# Side-chain changes in a nanobody against ribosomal protein bL21

The nanobody covers a surface of large ribosomal subunit protein bL21 that is built mainly from β-strands. Leucine and valine side chains make up one part of this surface, while another mixes lysine, glutamine and tyrosine.

Target sequence: MYALVEIKGKQYKAEKGALLTVDRLDTPEGQELEFDSVLLTSDGEKVSVGTPYVDGVKVKVSVEGEEKGDKVTIFKFKKRKAYRKRQGHRQKYSSIRVTDIIGA

Starting nanobody: QVQLVETGGGLVQPGGSLRLSCTASGFTSSNYYDNWVRQAPGKGLEWLSLINESGTIISYADSVKGRFTISRDNAKNTLYLQMNSLQPDDTAVYFCARWDLNDDDPTGQVELHWGQGTQVTVSS

Predicted structure:
Amino acid sequence: MYALVEIKGKQYKAEKGALLTVDRLDTPEGQELEFDSVLLTSDGEKVSVGTPYVDGVKVKVSVEGEEKGDKVTIFKFKKRKAYRKRQGHRQKYSSIRVTDIIGA
Amino acid sequence: QVQLVETGGGLVQPGGSLRLSCTASGFTSSNYYDNWVRQAPGKGLEWLSLINESGTIISYADSVKGRFTISRDNAKNTLYLQMNSLQPDDTAVYFCARWDLNDDDPTGQVELHWGQGTQVTVSS
């Protein structure tokens, strides 16, 4: 049994016990979330496909932590000081554990 | 690198038939769903049908059940949509799309790939 779930514009394969790395959620570690943006469910024989979402299905997750990606550095012009300041951008991620798929 | 290419669109009279093809190349995953999706003029995307890689799982939207048949030929890396009893409201751009469920991705993310689409026009 698994579901395809949309989280912040990206799609993930959710099955009980799976660990997903998603764009940062504002939910603290140890707390639970539910997602109802379920595009598809499969039990290995039968598939339900949403239009766009499958009604009555939710994916429960527990937030396990936060991760940071590599830093992005903006190019600085050498001929003209301070035309652009150097900026660091670091994509942040949440690690979430799928605890249940409800209604599938 | 990866590519989906639709062919077989065209003009057909009401009640007619067409077979669309979608040829896949560059994919390495063995776990995926292939889909047909259409977009009528001025409308959003409408999902039509799905088939898994082995052809053992098939699903249809209610709007096309009994008229459309999805199939695949894995020797040719080609997905098909046989469309029968076509009506003017079947006029749309038809896309194939692949949900690549590659289990090797440590983030759990699924990749979605689209073809460029093929025009189907049903008109007298």

Residues are numbered sequentially along each chain, not by an antibody scheme. Initially, the binder's CDR1, CDR2 and framework meet the target around Leu40, Val47 and Val49, while CDR3 runs alongside target Lys10 to Lys13 and reaches Leu4 and Thr21. All structures and effects on binding are computed from predicted interfaces, and none is measured. Each step is made on, and compared with, the template, meaning the best design so far.

## D104E

D104E in CDR3 leaves predicted affinity about the same, and the starting design remains the template. Neither acidic side chain keeps a steady contact with the target, so the extra methylene appears to matter little.

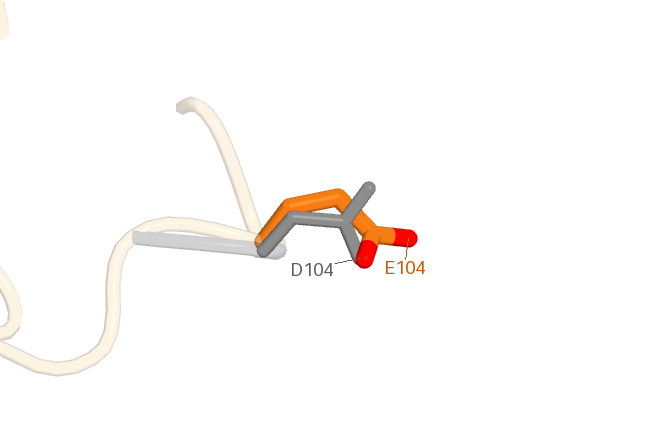
D104E, with the old side chain in gray and the new in orange; target residues, blue in close-ups, are too distant to appear here. Each close-up shows one of several predicted models, with close polar atoms joined by dashes; only those that persist from model to model count as bonds in the text.

## V110E

V110E in CDR3 is expected to hurt greatly and is set aside. Binder Val110 lies against target Gln11, Tyr12 and Lys13, and shares a main-chain hydrogen bond with Gln11. The variant cannot be placed reliably, but the cost of partly burying a carboxylate is a plausible cause.

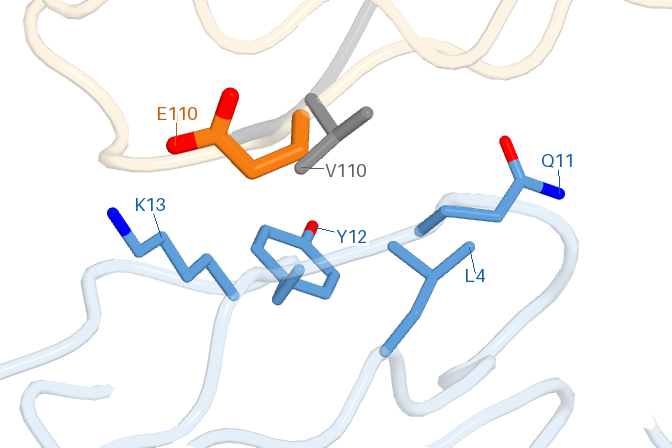
V110E beside target Leu4, Gln11, Tyr12 and Lys13.

## L50Q/W99Q/Q109G

With L50Q/W99Q/Q109G, spanning CDR2 and CDR3, predicted affinity decreases sharply, so the template stands. Beforehand, binder Leu50 touches target Val47, binder Trp99 covers target Leu4 and Leu40, and binder Gln109 rests on target Lys10 and Tyr12. No dependable complex emerges afterwards. Lost nonpolar contact is a likely reason, although no single change can be blamed.

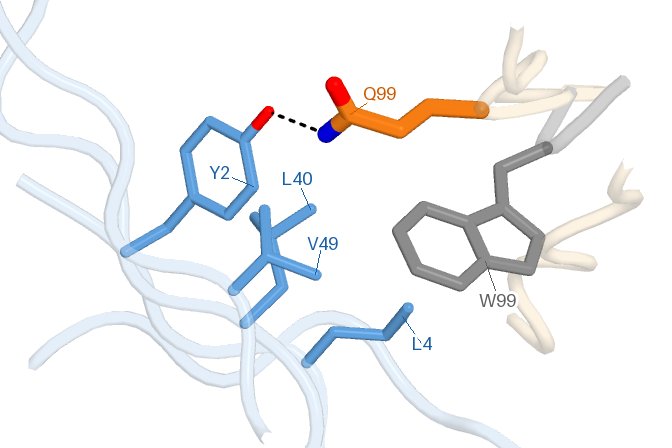
W99Q with target Tyr2, Leu4, Leu40 and Val49.

## V110Q

V110Q brings a large decrease in predicted affinity and is dropped. The binding geometry becomes uncertain, leaving no clear replacement for the valine's contacts with target Gln11 to Lys13. Because glutamine is neutral, charge alone cannot explain both losses at this position, and polarity seems the shared problem.

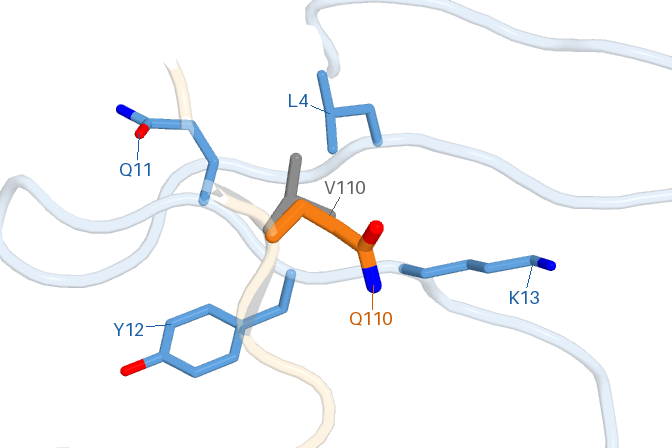
V110Q among target Leu4, Gln11, Tyr12 and Lys13.

## Q109Y

Q109Y in CDR3 is expected to hurt and is not kept. Tyrosine lies against target Lys10 and Tyr12 just as glutamine does, so the contacts do not explain the decline.

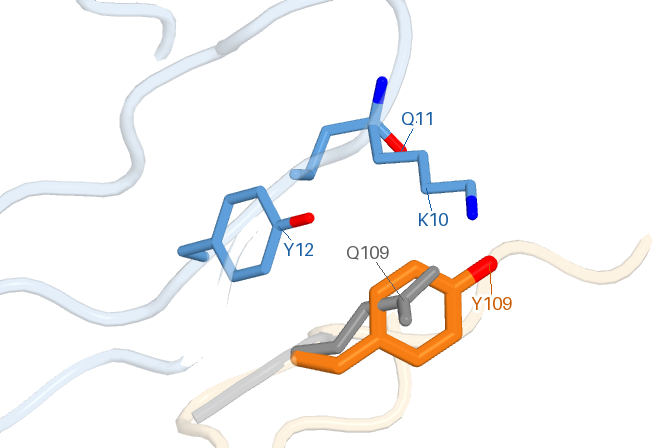
Q109Y alongside target Lys10, Gln11 and Tyr12.

## V110F

After V110F, predicted affinity is essentially unchanged, and the template retains valine. Phenylalanine preserves the main-chain hydrogen bond to target Gln11 and the contacts with Gln11 and Tyr12, while touching Leu4 in place of Lys13. Read with the glutamate and glutamine variants, this suggests that nonpolar character matters more here than size.

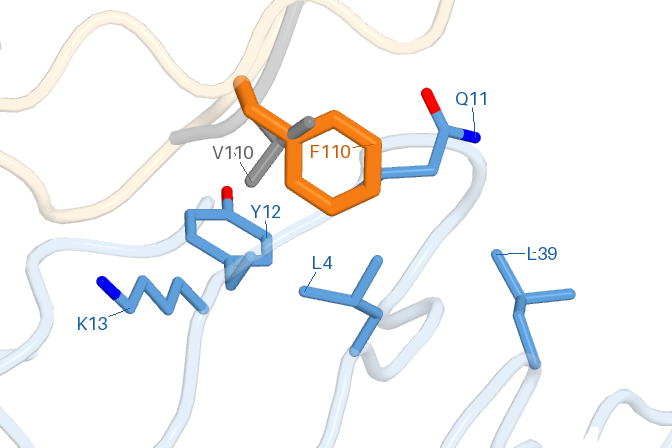
V110F with target Leu4, Gln11, Tyr12, Lys13 and Leu39.

## L50I/L101P/P106D

The combination L50I/L101P/P106D decreases predicted affinity and is not carried forward. In CDR2, Ile50 keeps the contact with target Val47 and adds Val49. In CDR3, Pro101 exchanges the leucine's contact with target Leu4 for a backbone hydrogen bond to Lys13, and Asp106 loses the proline's glancing approach to target Leu19 and Thr21.

Elsewhere, binder Glu46 and Ser59 gain contacts with target Thr51 and Val47, respectively, while binder Tyr33 loses those with target Tyr2, Leu40 and Val47. The interface seems to shift unfavorably, but the responsible change is not isolated.

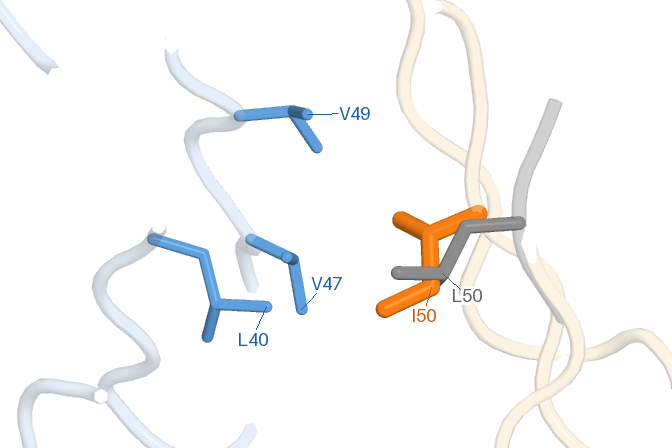
L50I near target Leu40, Val47 and Val49.

## S54N/Q109R/E111H

S54N/Q109R/E111H is expected to help, and all three changes enter the template. Binder positions 54 in CDR2 and 111 in CDR3 make no lasting target contact before or after. Binder Arg109 retains the contacts with target Lys10 and Tyr12 and adds a hydrogen bond to the Gln11 backbone. That bond may outweigh repulsion from the nearby Lys10, although the gain can only be assigned to the group.

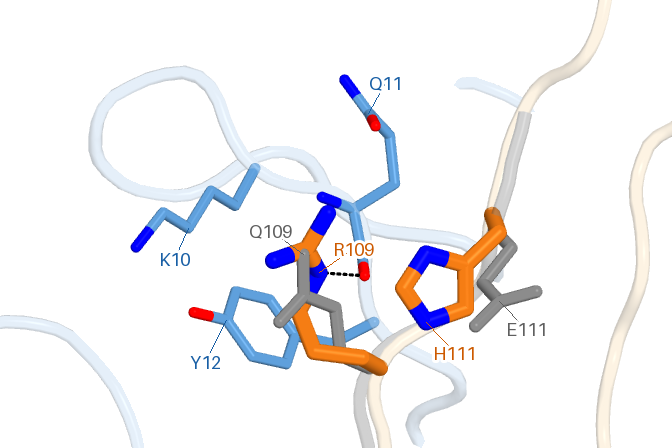
Q109R and E111H with target Lys10, Gln11 and Tyr12.

## N31S

With N31S in CDR1, predicted affinity increases, and the variant becomes the template. Binder Asn31 only grazes target Lys13, and the shorter serine has no steady partner. Binder Ile57 gains contact with target Glu45, while the salt bridge from binder Asp103 to target Lys13 disappears. These contacts offer no clear account of the gain.

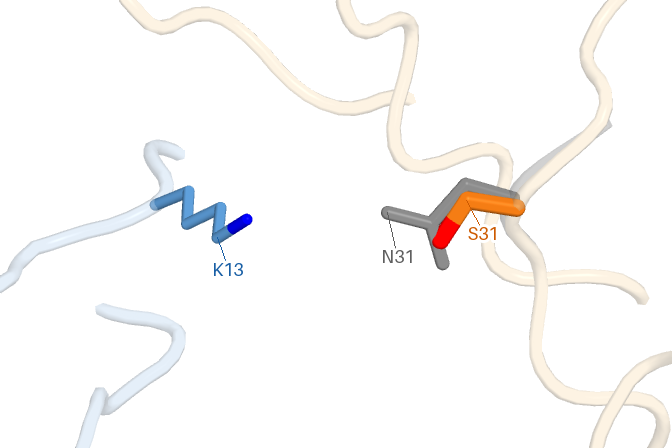
N31S and target Lys13.

## T107S

T107S in CDR3 is expected to make little difference, so threonine stays. Both residues rest against target Thr21 and share a backbone-to-backbone hydrogen bond with it, which suggests that the threonine methyl is dispensable.

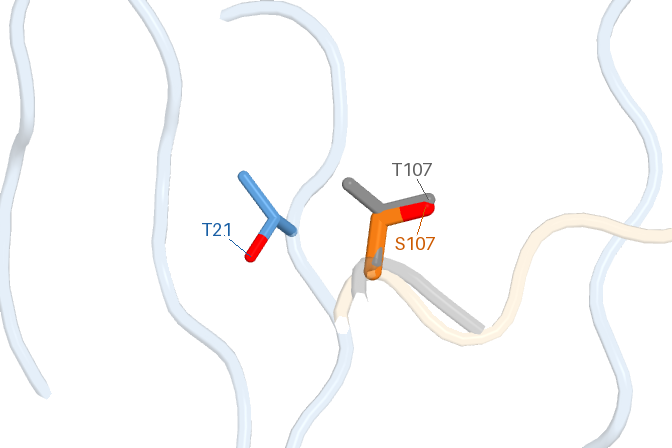
T107S next to target Thr21.

## Y33L

Y33L in CDR1 increases predicted affinity and joins the template. The binder's tyrosine forms hydrogen bonds with target Tyr2 and Ser42 and lies against Tyr2, Leu40 and Val47, whereas leucine keeps only the Leu40 contact. A smaller aliphatic group may fit this nonpolar patch more easily, and the lost hydrogen bonds may offer little advantage over bonds to water.

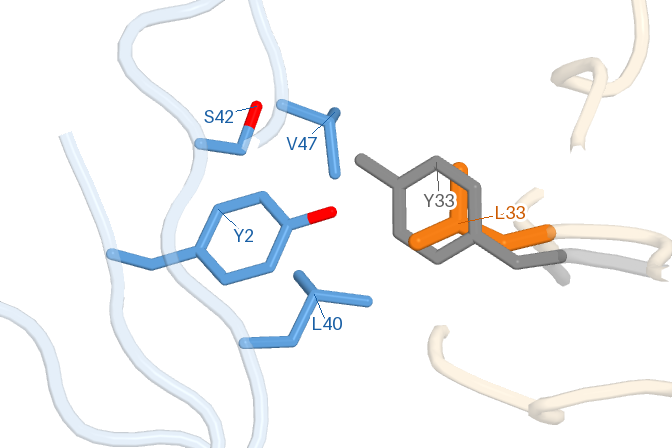
Y33L with target Tyr2, Leu40, Ser42 and Val47.

## G108R

Under G108R in CDR3, predicted affinity holds roughly level, and glycine is retained. Arginine keeps the main-chain hydrogen bond with target Lys13 and adds another bond to that backbone, a salt bridge to Glu15, and contacts with Ala18 and Leu20. However, its charge sits near that of Lys13, binder Leu101 loses contact with target Tyr2, and binder Arg109 loses its bond to target Gln11. The gains and costs may cancel.

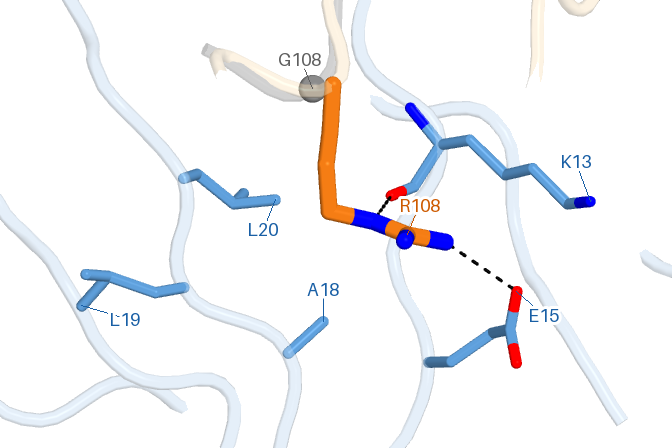
G108R among target Lys13, Glu15, Ala18, Leu19 and Leu20.

## L33Y/N54S/R109Q

L33Y/N54S/R109Q, which restores three starting residues, is expected to hurt substantially and is rejected. Binder Tyr33 recovers its earlier contacts, Ser54 still has no steady partner, and Gln109 lacks the arginine's bond to target Gln11. Binder Trp99 trades target Gln11 for Leu40, while binder Leu50 and Ile57 lose target Val47 and Gly44, respectively. The result is consistent with benefits from Leu33 and Arg109, without separating them.

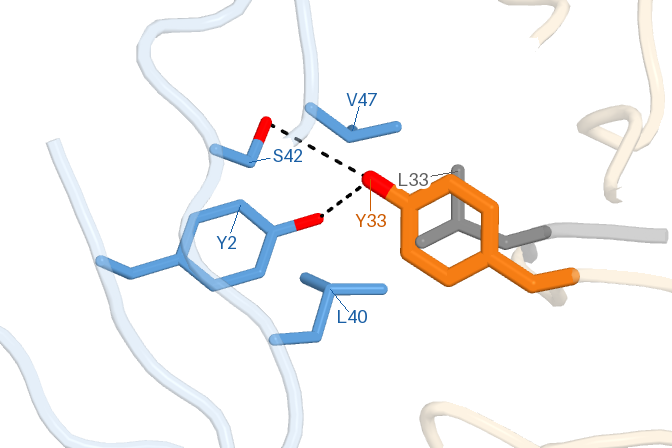
L33Y beside target Tyr2, Leu40, Ser42 and Val47.

## L33M/T107N/R109Y

For L33M/T107N/R109Y, predicted affinity decreases steeply, and the template is unchanged. The replaced residues contact target Leu40, Thr21 and the Lys10 to Tyr12 stretch, respectively, but the new complex is too uncertain to interpret. Tyrosine at binder position 109 is unfavorable alone in an earlier step and may contribute here.

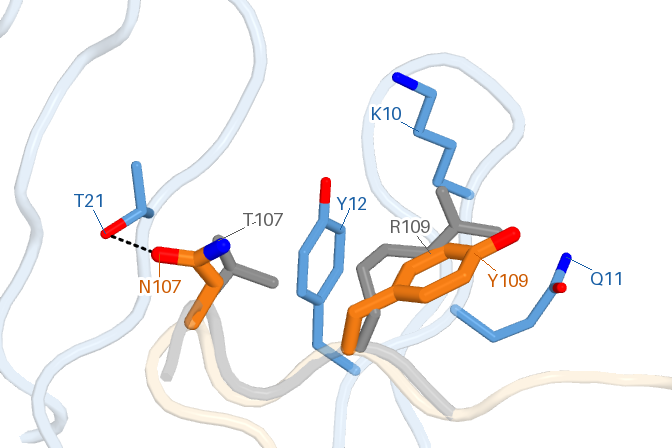
T107N and R109Y with target Lys10, Gln11, Tyr12 and Thr21.

## S59W/L101A/T107L

S59W/L101A/T107L is expected to hurt severely and is discarded. In the template, CDR2 Ser59 brushes target Val47, while in CDR3, Leu101 meets target Tyr2 and Leu4, and Thr107 pairs with target Thr21. The variant has no trustworthy placement, so lost contact from alanine and crowding from the larger residues both remain possible causes.

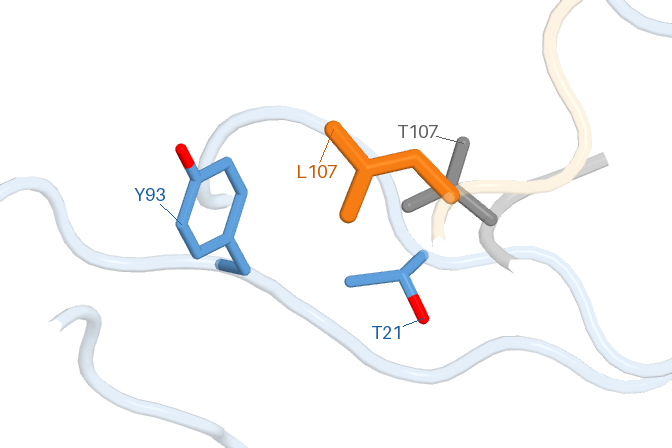
T107L near target Thr21 and Tyr93.

## L101R

L101R in CDR3 greatly decreases predicted affinity, and leucine stays. The arginine variant yields no reliable arrangement on the target. A long, charged side chain probably suits the leucine's place against target Tyr2 and Leu4 poorly.

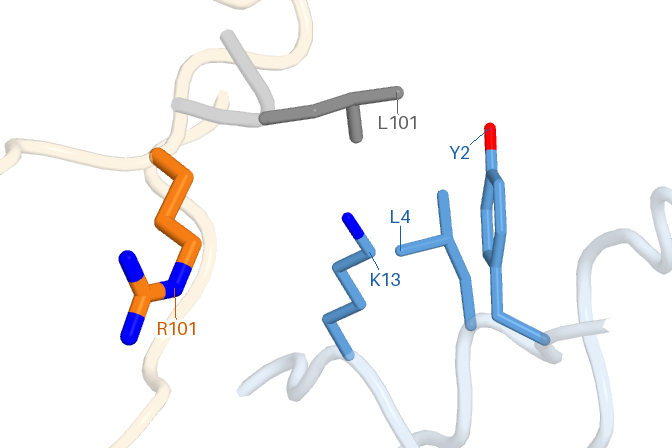
L101R with target Tyr2, Leu4 and Lys13.

## N31S/Y33L/S54N/Q109R/E111H

The best design of the series carries N31S/Y33L/S54N/Q109R/E111H. Its predicted affinity is far higher than that of the start, and its interface is modelled with confidence.

Final nanobody: QVQLVETGGGLVQPGGSLRLSCTASGFTSSSYLDNWVRQAPGKGLEWLSLINENGTIISYADSVKGRFTISRDNAKNTLYLQMNSLQPDDTAVYFCARWDLNDDDPTGRVHLHWGQGTQVTVSS

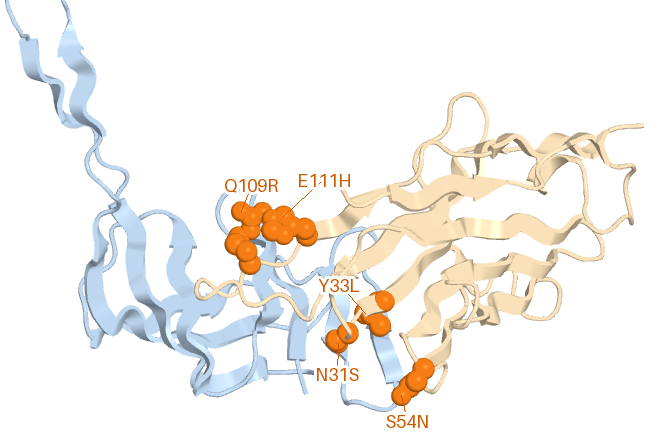
The whole final complex, with the target in pale blue, the binder in pale orange and side chains that differ from the start as orange spheres.

Against this target, the predictions favor hydrophobic coverage combined with backbone pairing. Binder Leu33 covers target Leu40, binder Trp47 covers target Val49, and binder Leu50 and Ile57 meet target Val47, while binder Trp99 and Leu101 gather around target Leu4. Leucine is preferred to tyrosine at position 33 despite making fewer contacts.

Binder residues 107, 108 and 110 form main-chain hydrogen bonds with target Thr21, Lys13 and Gln11, respectively. Threonine or serine serves at 107 and glycine suffices at 108, while 110 calls for a nonpolar residue such as valine or phenylalanine. Arginine is favored at 109, though only on evidence from combined changes. The predictions argue against polar side chains at 110, arginine at 101 and tyrosine at 109, and against assuming that added contacts mean tighter binding.